Interviewer: What is the target?

Designer: A YgjP-like metallopeptidase domain-containing protein, possibly just one domain of it. The site spans helices, loops and short strands, and the binder is a nanobody.

Interviewer: The target sequence is: MKKSATPDWEPLEETVPFDLFKAEVQAWAQRLEVTPHEIHLRPMKRKWASCSSRGRLTFDTELLRQPAEFRREVIVHELLHLKVPNHGPLFKALLRAYLASDS

The starting nanobody is: QVQLQESGGGLVQPGGSLRLSCAASGDIFSIWSMGWYRQSPGKQRELVATISGKGRTEHVYSVKGRFTISRENAKNAWYLQMNSLKPEDTGVYYCHATSLTFDRSWGQGTQVTVSS

Co-folded model of the target and the binder:
Amino acid sequence: MKKSATPDWEPLEETVPFDLFKAEVQAWAQRLEVTPHEIHLRPMKRKWASCSSRGRLTFDTELLRQPAEFRREVIVHELLHLKVPNHGPLFKALLRAYLASDS
Amino acid sequence: QVQLQESGGGLVQPGGSLRLSCAASGDIFSIWSMGWYRQSPGKQRELVATISGKGRTEHVYSVKGRFTISRENAKNAWYLQMNSLKPEDTGVYYCHATSLTFDRSWGQGTQVTVSS
Repeated sequence: MKKSATPDWEPLEETVPFDLFKAEVQAWAQRLEVTPHEIHLRPMKRKWASCSSRGRLTFDTELLRQPAEFRREVIVHELLHLKVPNHGPLFKALLRAYLASDS
Repeated sequence: QVQLQESGGGLVQPGGSLRLSCAASGDIFSIWSMGWYRQSPGKQRELVATISGKGRTEHVYSVKGRFTISRENAKNAWYLQMNSLKPEDTGVYYCHATSLTFDRSWGQGTQVTVSS
């Protein structure tokens, strides 16, 4: 039987409790020096997350069952909208910088 | 916008195999990651497997060792190889794409029925 540190595929993690997810969002918010007004979960069909003009972040409930690295990418992406509302060059540069510095 | 079309579903006996295909068209260069979901009768749609832009794959525990997600960049196609199929794998399988801006796109689904 073959057991390796890097199999051809990896099992997905169990569902992350919402309190842990919310703590992760707030830890990244502090690192990005932003303050979301509200953090919500609801089923979404066409997006993983959204950010209102008043700072309400909404995330799709399925995000809690996604890989941790993917979840981190979504969190950082949405929090950056509190600083930079458009996906222009500044947004892309900041996103790349924050995701790379965590490596 | 990305359009996704699944194929390869069908009726198979327990222990059999199927290979699902997902062809992507439209704004294919905006695809960040791909996944397969399934919806069994009477249940909610659930994730089965994902593959990142870098090729890292992940699968849910219930399909561990039996299903493999893969991609063929030259054809803009993704696959789900399903081996050792069980009746509980019966359902509609959906291809799913996440864009660079984290928008989600869905295919129409392909039926897989595992029955003796």

Numbering runs sequentially along each chain, with no antibody scheme. How do they meet?

Designer: The binder's CDR3 lies along the target's Met44 to Trp48 loop and reaches helical residues including Phe70 and His77. CDR2 and the nearby framework face the target's Trp9, Glu10 and Leu12. Structures and binding changes are all computed, not measured: each variant is judged by how a structure prediction model scores its interface.

Interviewer: What do Thr57Arg and Asp103Gln do to the binder?

Designer: Predicted binding is essentially unchanged. Thr57 only grazes the target's Glu10, whereas arginine rests against its Trp9. Position 103 stays at the fringe of the target's Arg46 and Lys47. The starting design remains the running best.

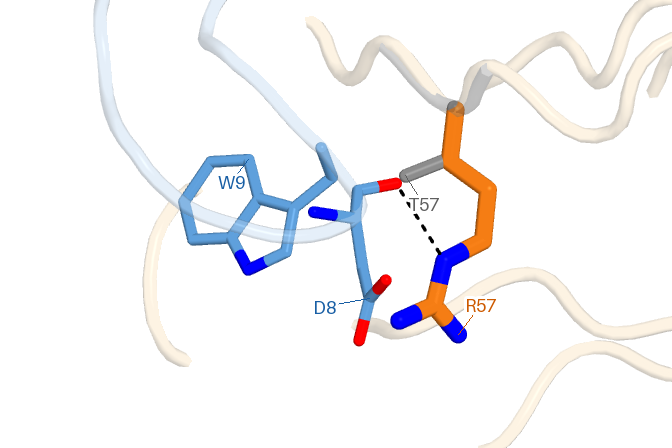
Thr57Arg near target Asp8 and Trp9, with the old side chain gray, the new one orange and target residues blue. In every panel, a dashed line is a polar contact in that particular model; only those that persist from model to model count as bonds in the text.

Interviewer: And Asp103Glu with Arg104Lys?

Designer: That is a predicted gain, and becomes the running best. Like arginine, Lys104 forms a salt bridge with the target's Asp60, hydrogen-bonds to the backbone of Met44 and Arg46, and lies against Arg46, Lys47 and Trp48. Glu103 stays peripheral, while the binder's Tyr37 and Trp106 lose contacts. None of this explains the gain or singles out either swap.

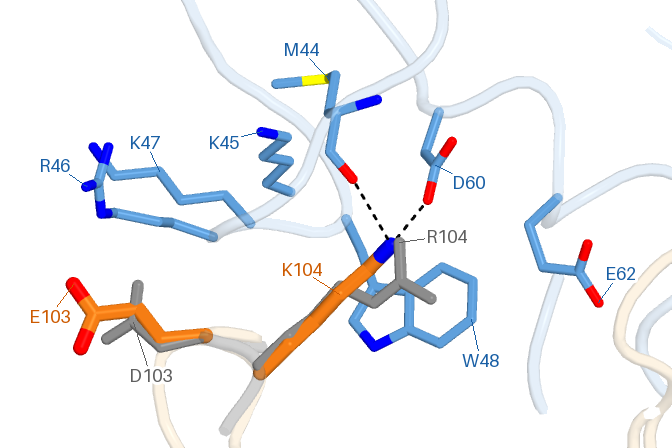
Arg104Lys and Asp103Glu beside target Met44 to Trp48 and Asp60.

Interviewer: What about Ile28Thr with Lys104Arg?

Designer: It is a poorer predicted binder. Neither residue at 28 holds a steady target contact. Arg104 keeps the salt bridge but loses the hydrogen bond to the target's Met44. That may matter, though the starting arginine makes that bond, and Thr28 could contribute.

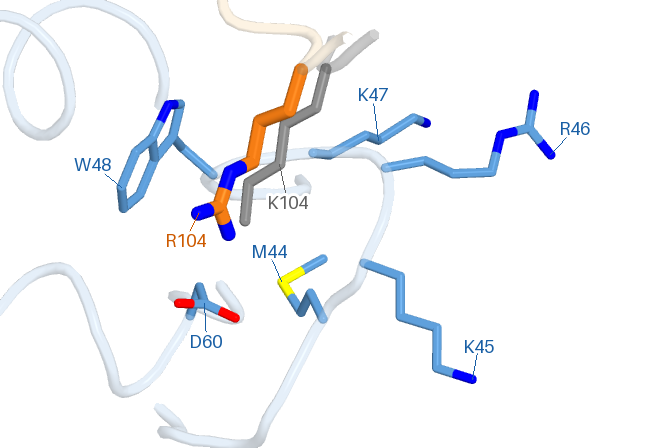
Lys104Arg with target Met44 to Trp48 and Asp60.

Interviewer: How do Thr50Gly and Lys104Pro fare?

Designer: They bring a large predicted loss, and the model cannot place the binder confidently. Thr50 only brushes the target's Pro67, so I suspect the proline, which lacks both lysine's charge and a backbone NH for pairing with the target loop.

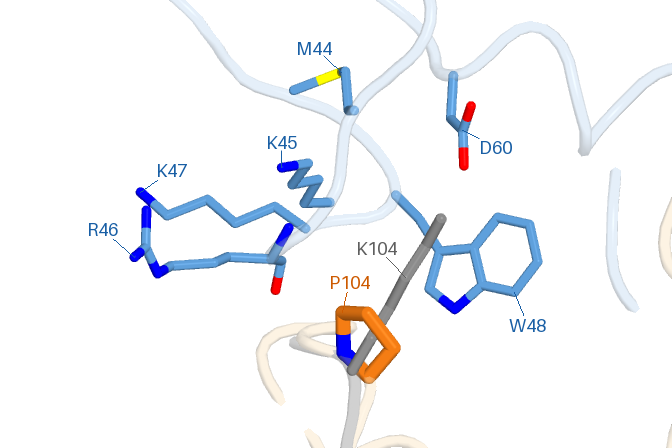
Lys104Pro, overlaid on the earlier pose, near target Arg46 and Asp60.

Interviewer: Thr98Phe with Lys104Val?

Designer: Expect a much weaker binder, with no reliable pose. Thr98 hydrogen-bonds to the target's Trp48 and nestles against it and Phe70. Phenylalanine adds bulk and removes the hydroxyl, while valine cannot form a salt bridge with the target's Asp60. Either could be responsible.

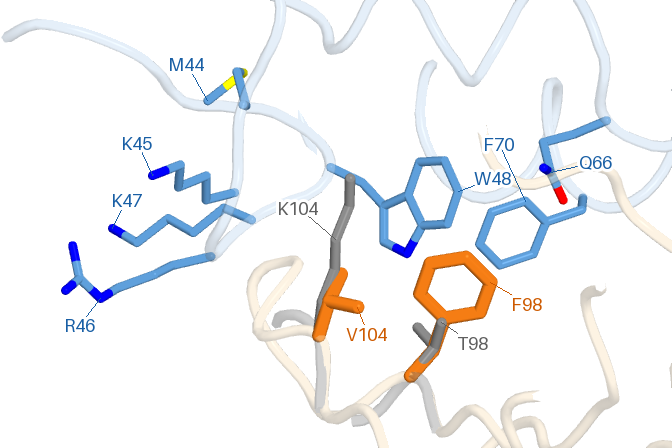
Thr98Phe and Lys104Val, overlaid on the earlier pose, near target Trp48 and Phe70.

Interviewer: What happens with Arg56Asn and Phe102Ile?

Designer: The score hardly moves, so neither is kept. Phe102 pairs its backbone with the target's Trp48 and sits among Trp48, Phe70, Glu73, Val74 and His77. Isoleucine keeps the pairing but trades Phe70 and Glu73 for Ala49 and Glu78, suggesting another hydrophobic shape can serve. Both residues at 56 only skim the target's Glu69.

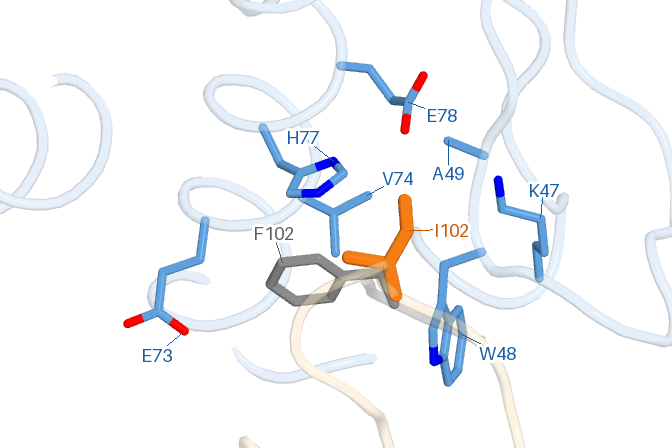
Phe102Ile among target Trp48, Ala49, Val74, His77 and Glu78.

Interviewer: And Glu58Lys with Phe102Trp?

Designer: There is no clear predicted change. Lysine removes a negative charge near the target's Glu69 and forms a salt bridge with its Glu13. Tryptophan retains phenylalanine's contacts and adds hydrogen bonds to the target's His77 and Glu78, while the binder's Thr101 loses touch with the target's His87. Opposing effects could be cancelling, and the running best stands.

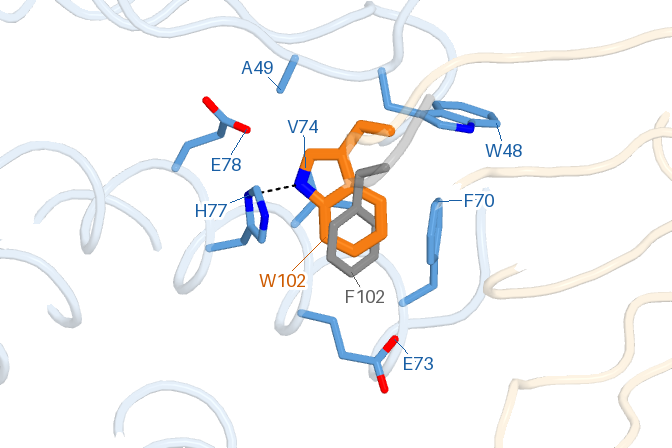
Phe102Trp among target Trp48, Phe70, His77 and Glu78.

Interviewer: What about Phe102Tyr with Glu103Gln?

Designer: That variant is inferior by the score. Tyrosine keeps the ring contacts and adds a hydrogen bond to the target's Glu73, and Gln103 remains marginal. The contacts don't explain it, although burying a hydroxyl or removing a negative charge near the target's Arg46 and Lys47 might be costly.

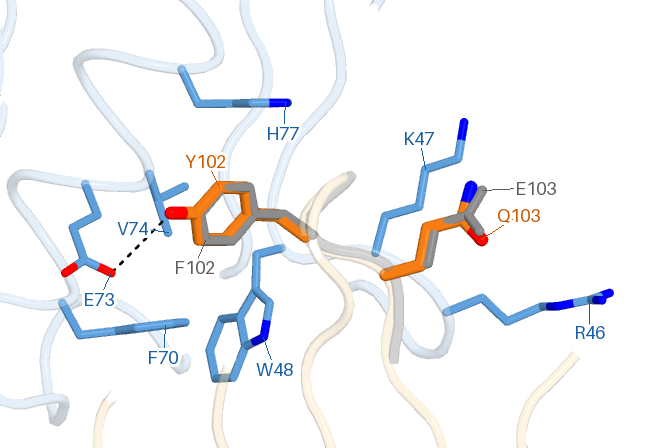
Phe102Tyr and Glu103Gln with target Arg46, Lys47, Trp48 and Glu73.

Interviewer: Thr98Ser on its own?

Designer: It is level by the score and isn't carried forward. Serine packs less against the target's Trp48 but preserves the hydrogen bond to it and the contact with Phe70. Threonine's methyl group appears dispensable.

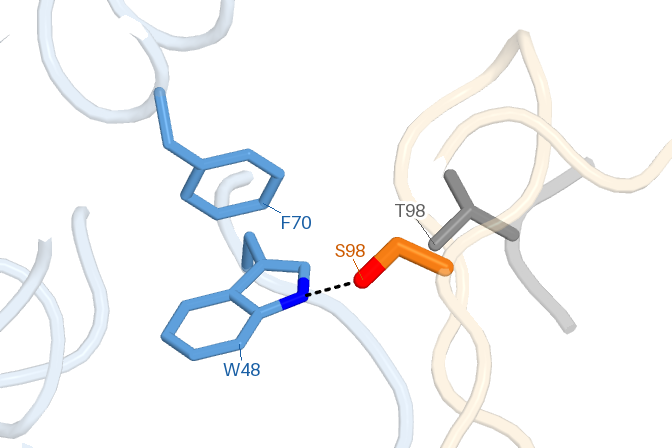
Thr98Ser beside target Trp48 and Phe70.

Interviewer: What does Lys54Arg do?

Designer: Predicted binding stays about the same, so lysine remains. Both side chains are positive and make only glancing contact with the target's Glu69, leaving little to change.

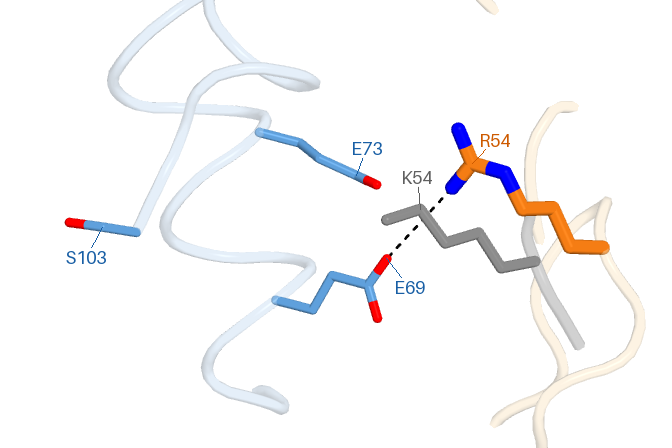
Lys54Arg near target Glu69 and Glu73.

Interviewer: And Thr98Trp?

Designer: It is a far poorer predicted binder, with no dependable placement. Threonine's hydroxyl bond to the target's Trp48 is no longer possible, and the large indole probably cannot fit beside Trp48 and Phe70. With serine tolerated and the phenylalanine variant also faring badly, this position seems to need something small.

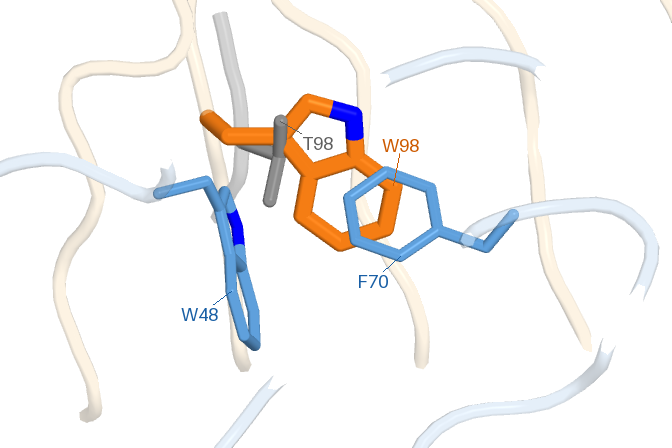
Thr98Trp beside target Trp48 and Phe70.

Interviewer: How about Thr101Arg?

Designer: This variant is expected to be a stronger binder and becomes the running best. Both residues lie against the target's His87, so no new partner accounts for it. Arginine's longer side chain may cover the histidine ring better.

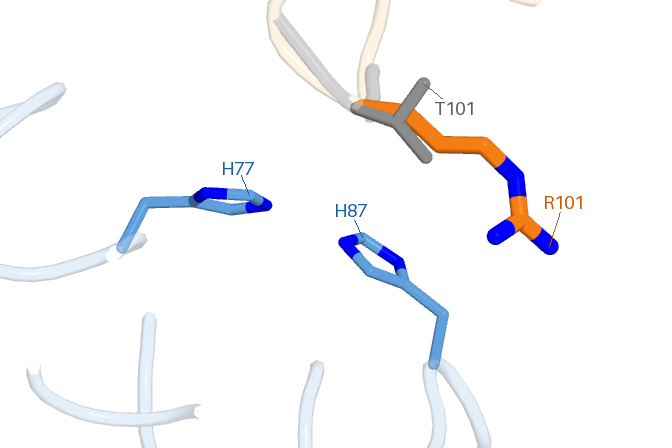
Thr101Arg near target His77 and His87.

Interviewer: Glu58Asp with Glu103Leu?

Designer: The predicted loss is large. Asp58 still touches the target's Pro67 and no longer sits close to its Glu69, while Leu103 settles against its Lys47. Those contacts look harmless. Losing the acid beside the positive target loop may hurt, but neither swap is isolated.

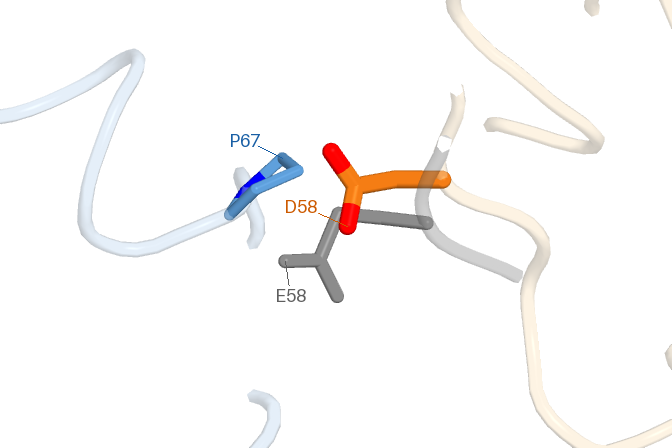
Glu58Asp beside target Pro67.

Interviewer: What comes of Phe102Gly?

Designer: A much weaker binder is expected, and the pose becomes uncertain. Glycine removes the ring that fills the space among the target's Trp48, Phe70, Val74 and His77. It may also loosen the backbone that pairs with Trp48.

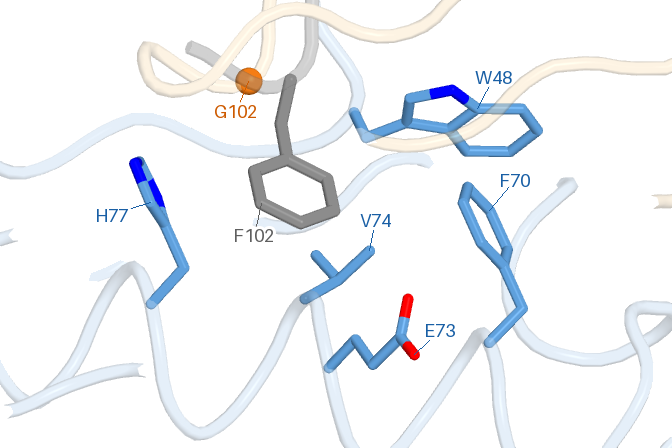
Phe102Gly amid target Trp48, Phe70, Glu73, Val74 and His77.

Interviewer: And Arg56Asn with Phe102Asn?

Designer: The pair gives a predicted loss. The salt bridge Arg56 now makes with the target's Glu69 becomes a hydrogen bond. Asn102 keeps the backbone pairing and bonds to the target's His77 and Glu78, but gives up packing with Trp48, Phe70 and Glu73. The binder shifts and finds contacts elsewhere. Polar bonds seem a poor substitute for the ring, though both swaps may contribute.

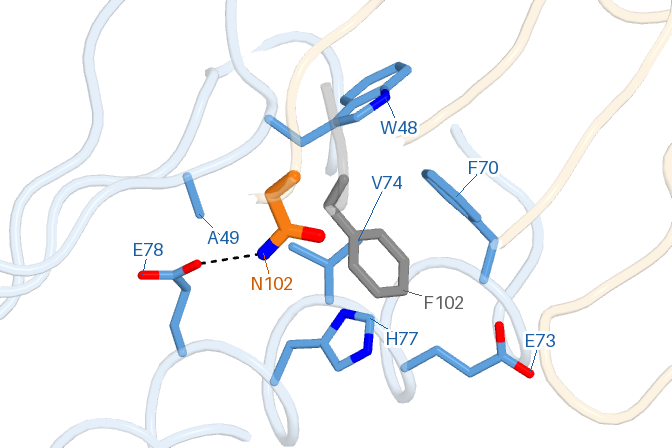
Phe102Asn among target Trp48, Val74, His77 and Glu78.

Interviewer: What about Phe102Tyr with Lys104Asp?

Designer: It is far inferior by the score, and no convincing pose emerges. Aspartate would put a negative charge where lysine pairs with the target's Asp60. The earlier Tyr102 variant keeps its pose, so charge reversal is the likelier cause.

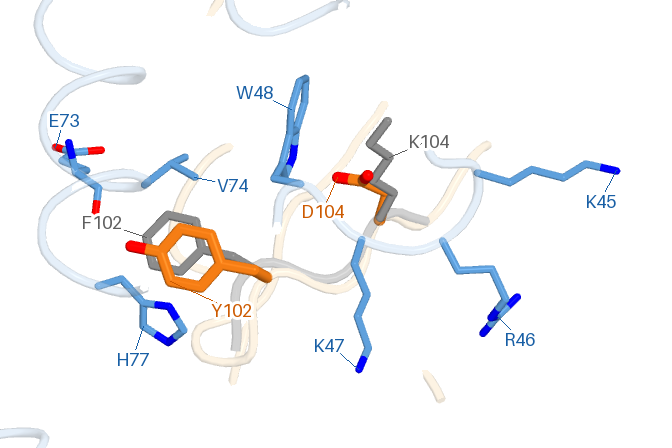
Phe102Tyr and Lys104Asp, overlaid on the earlier pose, near target Arg46, Trp48 and His77.

Interviewer: Leu100Tyr?

Designer: It makes little predicted difference, and leucine stays. Leu100 grazes the target's His77 and His87, and tyrosine only His77, so this position seems to lie at the interface's edge.

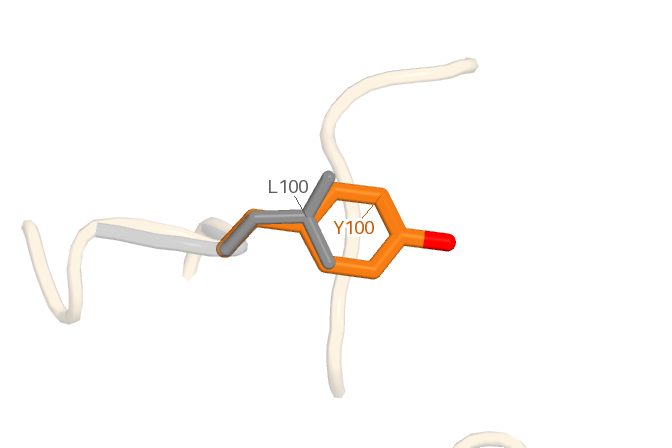
Leu100Tyr, with no target residue close enough to draw.

Interviewer: What does Phe102Trp do alone?

Designer: It makes a poorer predicted binder. The indole again hydrogen-bonds to the target's His77 and Glu78, but the binder's Trp32 loses contact with the target's Leu99, and its Arg101 with the target's His87. The larger ring may displace its neighbours. The earlier neutral result includes Lys58 and has threonine at 101, so context may matter.

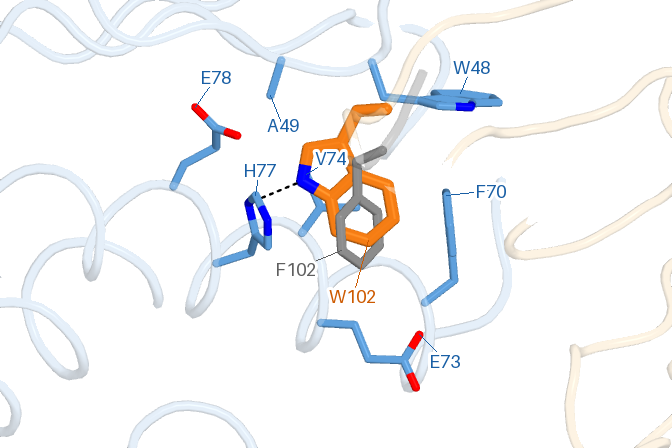
Phe102Trp among target Trp48, Phe70, His77 and Glu78.

Interviewer: And Phe29Ser with Glu58His?

Designer: That variant is superior by the score and becomes the running best. Histidine removes the like-charge pairing with the target's Glu69, keeps the Pro67 contact, hydrogen-bonds to Glu10 and lies against Glu10 and Leu12. The binder's Ser52 also gains a bond to the target's Glu69. Position 29 has no steady target contact either way, so His58 is the plausible source, though an indirect effect of Ser29 remains possible.

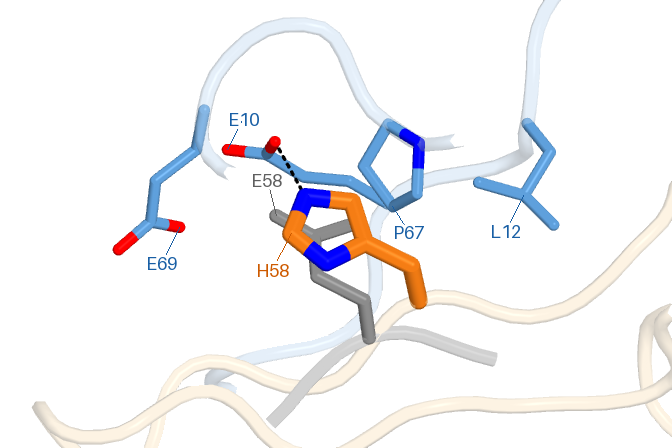
Glu58His with target Glu10, Leu12, Pro67 and Glu69.

Interviewer: Which design comes out best overall?

Designer: That one, carrying Phe29Ser, Glu58His, Thr101Arg, Asp103Glu and Arg104Lys. It is a far better predicted binder than the start, with a confidently modelled interface.

Its sequence is: QVQLQESGGGLVQPGGSLRLSCAASGDISSIWSMGWYRQSPGKQRELVATISGKGRTHHVYSVKGRFTISRENAKNAWYLQMNSLKPEDTGVYYCHATSLRFEKSWGQGTQVTVSS

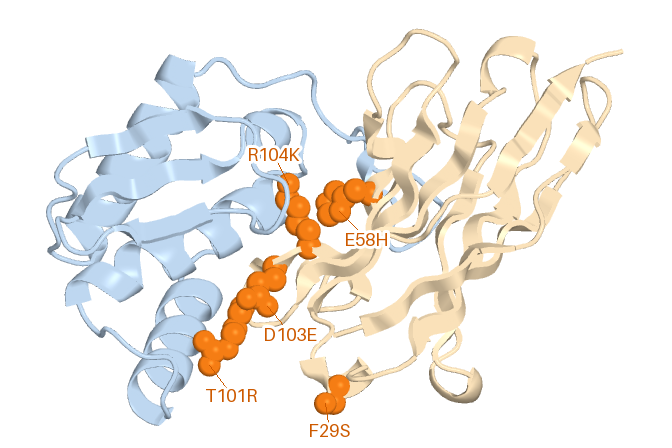
The final complex, target pale blue and binder pale orange, with side chains that differ from the start as orange spheres.

Interviewer: So what does this target want from a binder?

Designer: The predictions favor a CDR3 whose backbone pairs with the target's Arg46 and Trp48. Binder position 104 suits a positive side chain reaching the target's Asp60, with lysine in the best design. Position 102 suits a hydrophobic residue, phenylalanine or perhaps isoleucine. Position 98 prefers a small hydroxyl side chain for the target's Trp48, and 101 prefers arginine against the target's His87. Glutamate is the best-supported choice at 103, despite its light contact.

Around CDR2, the favored design sets Arg56 between the target's Glu10 and Glu69, and His58 against its Glu10, Leu12 and Pro67. Binder residues 57 and 59 pair backbones with the target's Asp8 to Leu12 stretch.

The predictions argue against bulk at 98, against glycine or added polar groups at 102, and, from paired swaps, against proline, valine or aspartate at 104. Extra hydrogen bonds alone do not assure a predicted gain, especially when neighbouring packing is lost.